Designing a minibinder against a fish lectin-like protein

A tyrosine on one of the target's strands marks this site, alongside a patch of leucines and, farther off, a charged helix. The target is a lectin-like protein from Eupercaria, and the binder has 67 residues.

Target: MKTLTLLALSLAVALGMSPGKDEVPGPMVEDGPPAEGPVEEADPAPEDQQEIQTKGGHHCPGFSHDGRCYRFFRAPKTARNAEVFCQKLSAGGHLASITSQHLHREVMRLILRANGAPTHVWVGGLRYLTTGRFVWLDGSSWIYADWRPGKPRPTSNVDNCVELLANGKFNDLRCSETEAFICSHPE

Starting binder: NDFEKFMKKFKEQIELLKKMLKNPKTSPSEKEDIKDMIEFLKSVIEYRKKEYKEKKKKKKKGKGKKK

A model of the two together, with the target as the first chain:
């Protein structure tokens, strides 16, 4: 553990990276422009299996944003199992990327509406090479974050996944924790 | 291109994790987390490859659907 931490720390210093900034001035994420219907539908209940057919589909049980449907699932899963669930839920599905303040607010509204109270959720962020930099599982650019004070850890071998806390702040923690989660998928 | 950069990052991450897994100082608990993370990243890579292939098929059949 500590020998690998030393290696990662050396790499970060050599590159002059800042833990308070997104690690990669990224390649563009897909779907830069908006284009969507402003329809929100409450998802009645989480399921371990949903139909993944979204061609010709037009209903979003949660809310639509920039051509993607965002959905809340209460049944707790590890970050890995949540991502797999989102992938199986619909073609192009992933744990959600939170890429703007507006999207962040919409996700928090969805959680409150669907759950009845604030709760922690997995989103699709993942620590890169034990550093203080992160990537989105769906390939979106890491251009927005709202970390709780003192987070993220500048380096970690353990706290590799990202949650939204009940108050909406980003927090890094171990991926094996089980939590509710947010999926997104193309409409 | 963005897809290749994404794939390179995840492959680099897997290589680091494999080295950590081979380290005799890695505890049993850490090994379990590392194995899970490797499987996690592999599944994401495979899924993203499928997404990329589907994007290319749609591009060939129905031009102008994407920007």
């Amino acid at each position: 553990m500590k020998t690998l931490t030393l290696l990662a720390l050396s790499l970060a210093v050599a590159l002059g990276m800042s833990p308070g900034k997104d690690e990669v001035p990224g390649p563009m994420v897909e779907d830069g422009p908006p284009a969507e219907g402003p329809v929100e539908e409450a998802d009645p209940a989480p399921e371990d299996q949903q139909e993944i057919q979204t061609k010709g589909g037009h209903h979003c049980p949660g809310f639509s944003h920039d051509g993607r449907c965002y959905r809340f699932f209460r049944a707790p899963k590890t970050a890995r199992n949540a991502e797999v669930f989102c992938q199986k839920l619909s073609a192009g599905g992933h744990l959600a990327s939170i890429t703007s303040q507006h999207l962040h607010r919409e996700v928090m509204r969805l959680i409150l509406r669907a759950n009845g109270a604030p709760t922690h959720v997995w989103v699709g962020g993942l620590r890169y090479l034990t550093t203080g930099r992160f990537v989105w599982l769906d390939g979106s650019s890491w251009i927005y974050a709202d970390w709780r004070p003192g987070k993220p850890r500048p380096t970690s071998n353990v706290d590799n996944c990202v949650e939204l806390l009940a108050n909406g702040k980003f927090n890094d923690l171990r991926c094996s924790e089980t939590e509710a989660f947010i999926c997104s998928h193309p409409e | 291109n963005d897809f290749e950069k994404f794939m390179k990052k995840f492959k680099e991450q897997i290589e680091l994790l494999k080295k950590m897994l081979k380290n005799p100082k890695t505890s049993p608990s850490e090994k379990e987390d590392i194995k899970d993370m490797i499987e996690f990243l592999k599944s994401v890579i495979e899924y993203r490859k499928k997404e990329y292939k589907e994007k290319k098929k749609k591009k060939k059949k129905g031009k102008g659907k994407k920007k």

All structures and outcomes here are computed; none is measured. Binder helix 1 lies along the target's Tyr128, while helix 2 crosses its Arg80, Gln87 and His94. Each design mutates the best so far, the incumbent. Mutated residues belong to the binder, and their contact partners to the target.

Design 1. Lys9, against Tyr128, changes to His, and Tyr47, touching Gln87, His94 and the Gly92–Gly93 backbone, to Ala. The prediction classes this variant as affinity-enhancing, making it the incumbent. His9 keeps Tyr128, Ala47 retains only Gln87, and the binder's Leu17, Glu39 and Val44 gain contacts. Removing the bulky ring may let the helices settle closer, though neither mutation is isolated.

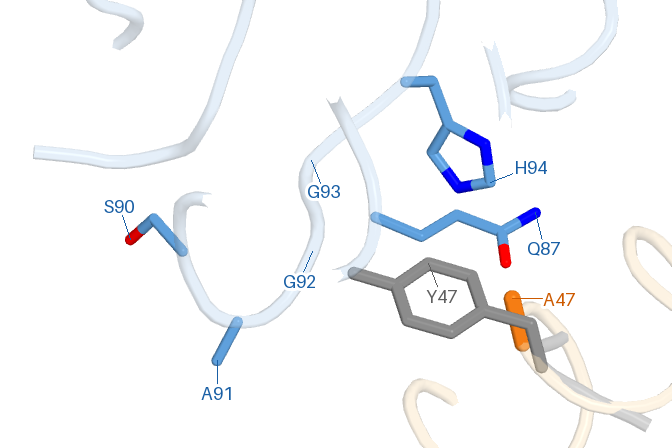
Tyr47 to Ala near Gln87, Gly92 and His94, with the old side chain gray, the new one orange and target residues blue. The close-ups each come from a single predicted structure, whose polar contacts are dashed; the text follows the consensus of the predictions, so the two can differ.

Design 2. Phe6, on Leu137 and Gly139, changes to Tyr, and Asp36, salt-bridged to Arg80, to Leu. The modelled interaction suffers badly. Tyr6 trades nonpolar contact with Leu137 for hydrogen bonds to the Trp136 and Leu137 backbone, while Leu36 only grazes Arg80. Either loss could contribute.

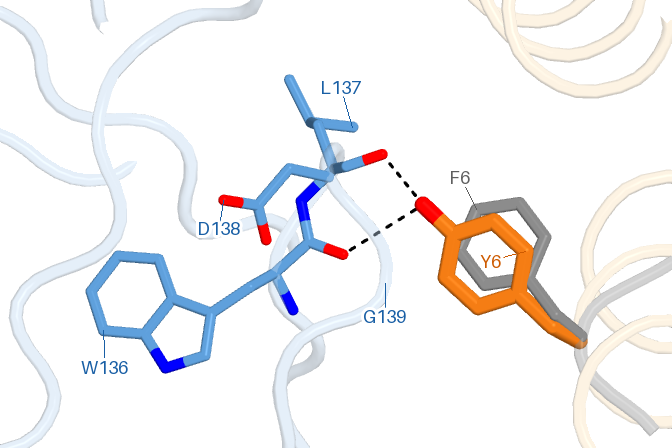
Phe6 to Tyr beside Trp136, Leu137 and Gly139.

Design 3. Ala47, against Gln87, returns to Tyr, and Glu51, which touches Gly92 and hydrogen-bonds to His94, changes to Thr. Introducing these sharply lowers predicted affinity. No reliable pose emerges, so contacts cannot explain the result.

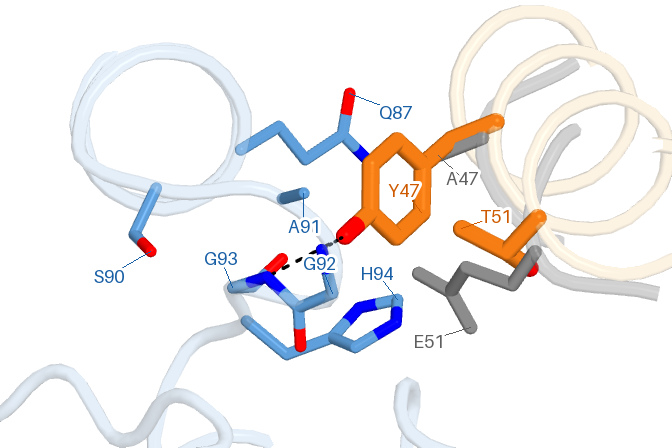
Ala47 to Tyr and Glu51 to Thr near Gln87, Gly92 and His94.

Design 4. Glu39, against Arg80, changes to Gln, and Val44, on Glu83 and Leu137, to Ser. By the model's account, binding likely diminishes greatly. Gln39 still meets Arg80, without the complementary charge, while Ser44 merely brushes Gln87 and Leu137. A small polar residue probably covers the leucine poorly.

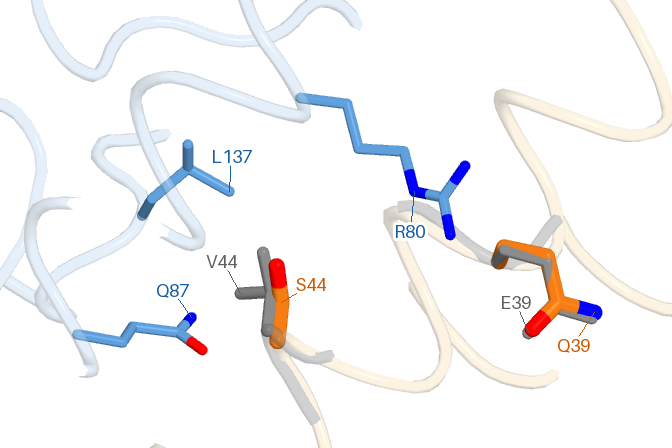
Val44 to Ser and Glu39 to Gln near Arg80, Gln87 and Leu137, with the old binder superposed on the new pose.

Design 5. Phe6, on Leu137 and Gly139, changes to Tyr, and Gln13, which touches Tyr128 and hydrogen-bonds to the Arg127 and Leu129 backbone, to Leu. Affinity is estimated to be far below the incumbent's. Tyr6 repeats its earlier trade, and Leu13 touches only Leu129. Leucine cannot replace glutamine's hydrogen bonds, and a new one from the binder's Ser43 to Gln87 apparently does not compensate.

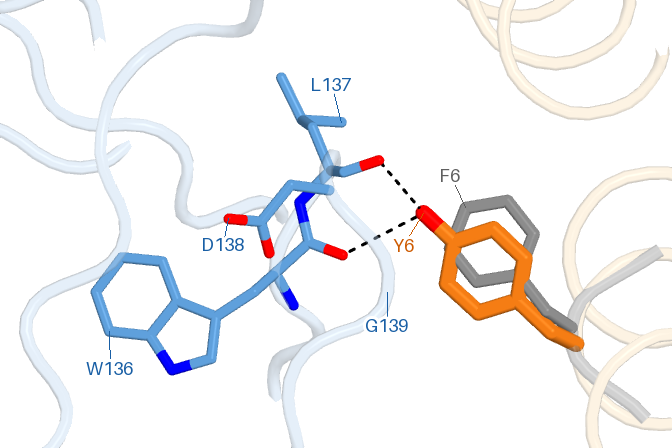
Phe6 to Tyr beside the Trp136–Gly139 stretch.

Design 6. Leu41, grazing Leu126, changes to Val, and Glu51, at Gly92 and His94, to Ser. Computed binding deteriorates markedly. Neither shorter residue holds a contact, and the binder's Arg48 stops resting on His94 and Asp138. This end of helix 2 has probably lost its anchor.

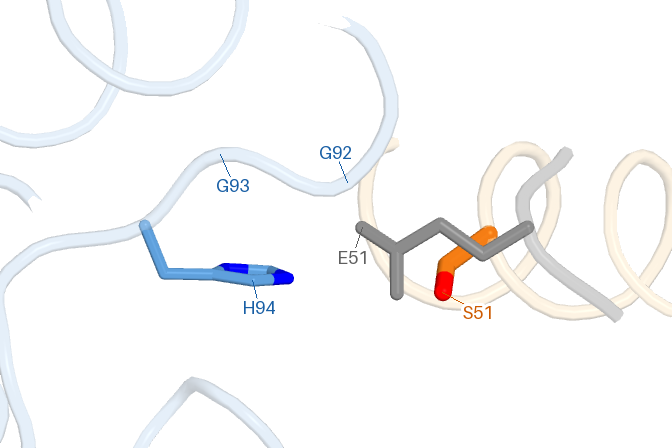
Glu51 to Ser near Gly92, Gly93 and His94.

Design 7. Ala47, against Gln87, changes to Val, and Glu51, at Gly92 and His94, to Gln. The prediction classes this pair as strongly affinity-lowering. Val47 adds Val84 and Lys88, while Gln51 leaves His94 for the Gln87 backbone. Despite gains elsewhere, the binder's Phe6 loses Leu137 and Gly139, and Phe10 loses Val135, suggesting an unfavorable tilt.

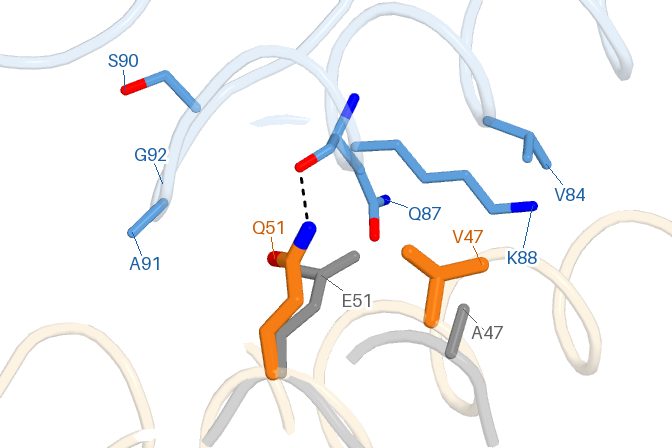
Glu51 to Gln and Ala47 to Val near Val84, Gln87 and Lys88, with the old binder superposed on the new pose.

Design 8. Glu12, now without a lasting contact, changes to Ser, and Leu41, grazing Leu126, to Arg. The modelled interaction is essentially unaffected, and the incumbent stays. Ser12 hydrogen-bonds to Tyr128 and Arg41 to the Arg127 backbone, while the binder's Met37 loses Leu126. New hydrogen bonds may only repay the cost of displacing water.

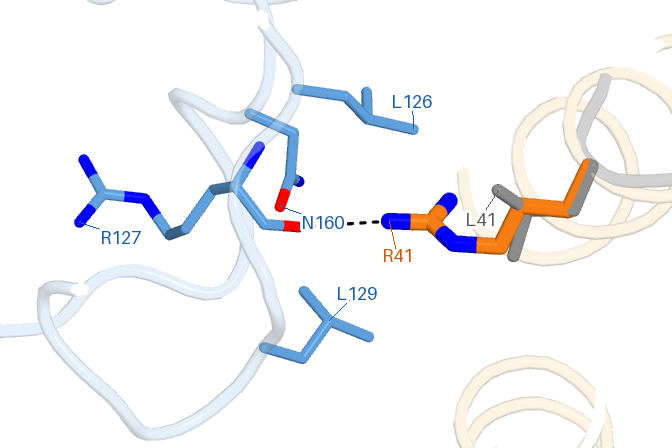
Leu41 to Arg near Leu126 and Arg127.

Design 9. Gln13, against the Arg127–Leu129 stretch, changes to Met, and Asp36, paired with Arg80, to Ser. Introducing these keeps predicted affinity about level, and neither is retained. Met13 spreads over Leu126, Tyr128 and Leu129, perhaps offsetting the lost hydrogen bonds. Ser36 hardly reaches Arg80, so that salt bridge seems dispensable here.

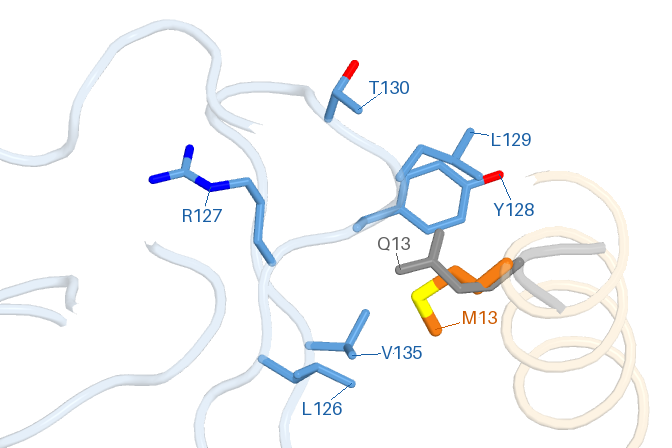
Gln13 to Met near Leu126, Tyr128 and Leu129.

Design 10. Gln13, on that same stretch, changes to Leu, and Met20, brushing Leu129, to Trp. According to the model, binding likely weakens considerably. Leu13 again touches only Leu129, Trp20 reaches Thr130 and Asn157, and the pose shifts, separating the binder's Leu17 from Leu129. The large ring may displace a helix that has lost its hold on Tyr128.

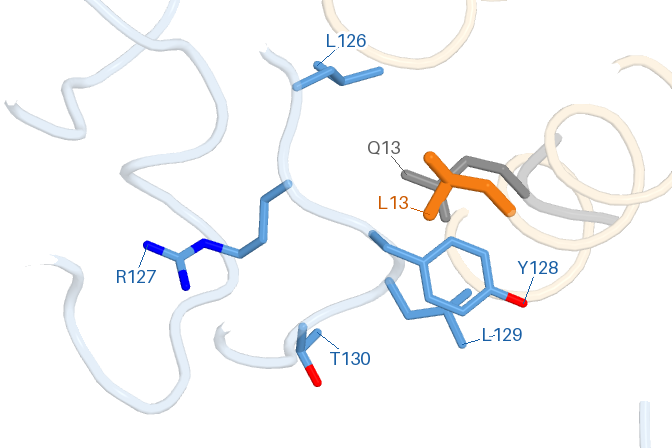
Gln13 to Leu beside Arg127, Tyr128 and Leu129.

Design 11. Leu41, grazing Leu126, changes to Phe, and Arg48, which touches His94 and hydrogen-bonds to the Asp138 backbone, to Glu. Estimated affinity falls far below the incumbent's. The pose is too uncertain to assign contacts, though repulsion between Glu48 and Asp138 is plausible.

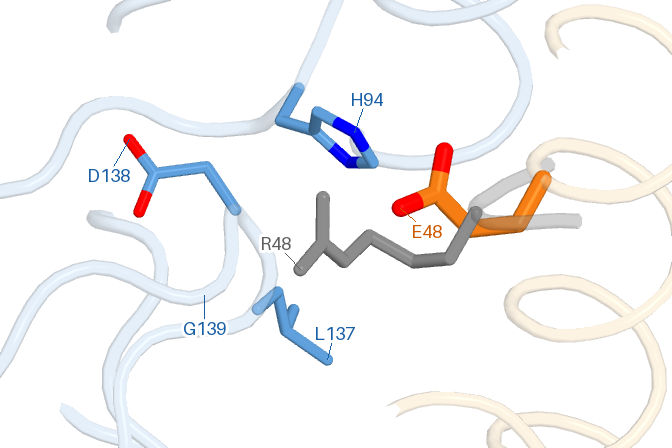
Arg48 to Glu near His94 and Asp138.

Design 12. Gln13, hydrogen-bonded to the Arg127 and Leu129 backbone, changes to Asp, and Asp33, salt-bridged to Arg174, to Glu. Computed binding improves, and this becomes the incumbent. Asp13 keeps Tyr128 and hydrogen-bonds to the Leu129 and Thr130 backbone and the Thr130 side chain, while Glu33 preserves the bridge. A short carboxylate probably suits this loop's donors, although Glu33 may share the credit.

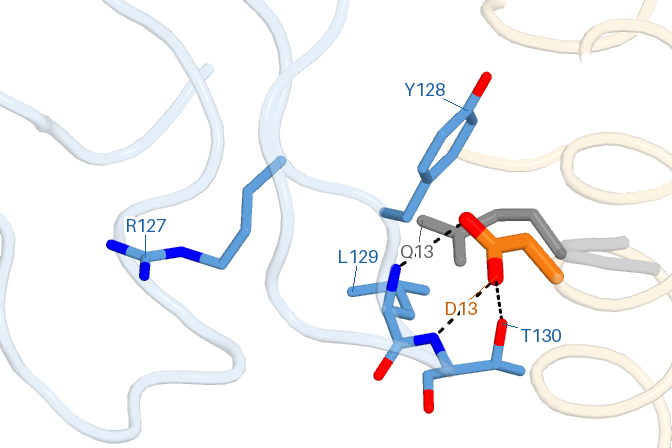
Gln13 to Asp beside Tyr128, Leu129 and Thr130.

Design 13. Phe6, on Leu137, changes to Leu, and Ala47, against Gln87, to Pro. The prediction classes this variant as strongly affinity-lowering. Leu6 meets Gly139 instead of Leu137, Pro47 still touches Gln87, and the binder's Asp36 loses its bridge to Arg80. Proline may distort helix 2, and leucine may lack phenylalanine's reach.

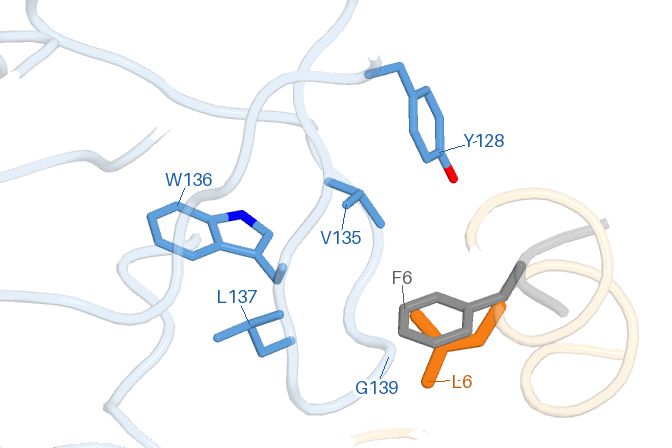
Phe6 to Leu near Leu137 and Gly139.

Design 14. Asp13, bonded to Leu129 and Thr130, changes to Glu, and Val44, on Glu83 and Leu137, to Ala. The modelled interaction suffers heavily. Glu13 keeps the backbone hydrogen bonds but loses the one to the Thr130 side chain, and Ala44 scarcely reaches Leu137. One residue seems too long and the other too short.

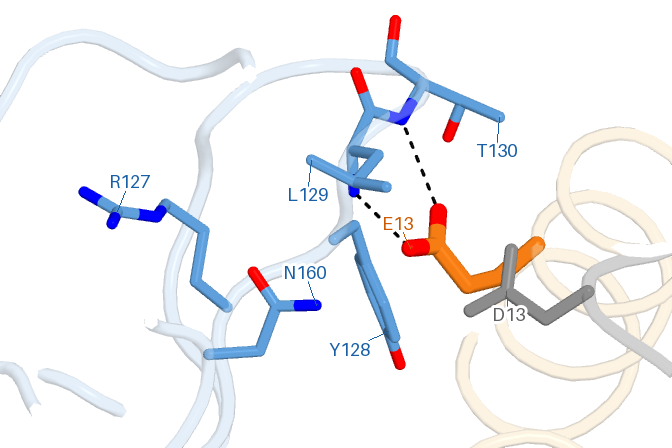
Asp13 to Glu beside Tyr128, Leu129 and Thr130.

Design 15. His9, against Tyr128, changes to Gln, and Met37, on Cys175, to Ser. Introducing these lowers predicted affinity. Gln9 keeps Tyr128 and adds a hydrogen bond to Thr130, but Ser37 loses touch with the target, and the binder's Glu39 and Val44 release Arg80 and Glu83. Losing methionine's bulk may loosen helix 2.

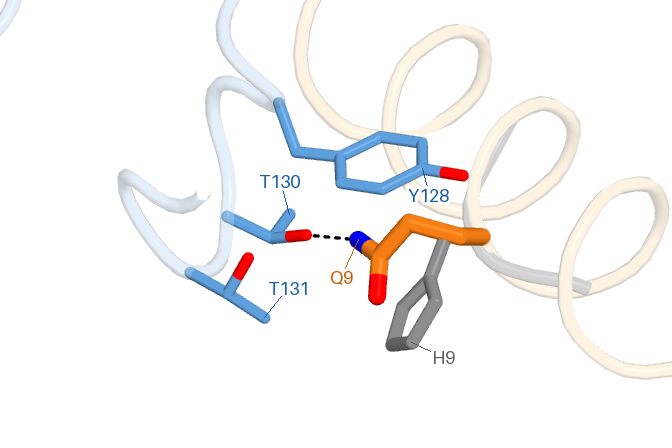
His9 to Gln near Tyr128 and Thr130.

Design 12 is the best overall, carrying Lys9 to His, Gln13 to Asp, Asp33 to Glu and Tyr47 to Ala. It is predicted to bind far better than the starting binder, with a confidently modelled interface.

Final binder: NDFEKFMKHFKEDIELLKKMLKNPKTSPSEKEEIKDMIEFLKSVIEARKKEYKEKKKKKKKGKGKKK

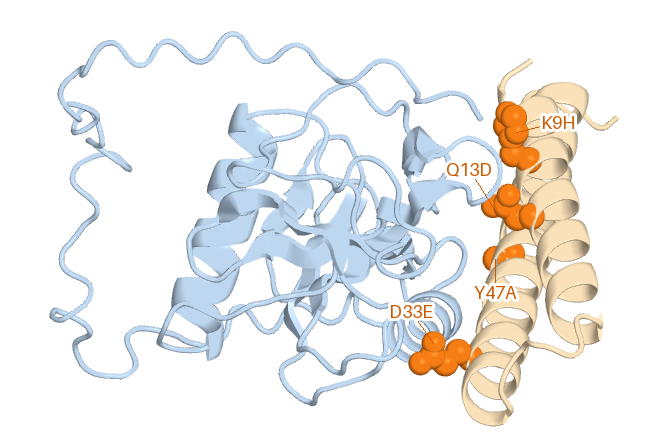
The final complex, with the target pale blue, the binder pale orange and side chains that differ from the start as orange spheres.

Because the mutations come in pairs, individual preferences remain inferences. The predictions favor a nonpolar core of binder Phe6, Phe10, Phe40 and Val44 around the target's Leu137, with Met37 on Cys175. At the target's Tyr128–Thr130 stretch, they favor His9 against the ring and a short hydrogen-bond acceptor, Asp13, facing the loop. Along helix 2, they favor acidic residues facing the target's Arg174 and Arg80, a small Ala47 beside Gln87, and Arg48 and Glu51 at His94.

The predictions disfavor designs that replace Phe6 or Glu51, shrink Met37 or Val44, reverse the charge of Arg48, or put Leu at binder position 13 or Pro at 47. Extra hydrogen bonds seem to offer little when they cost existing nonpolar contact.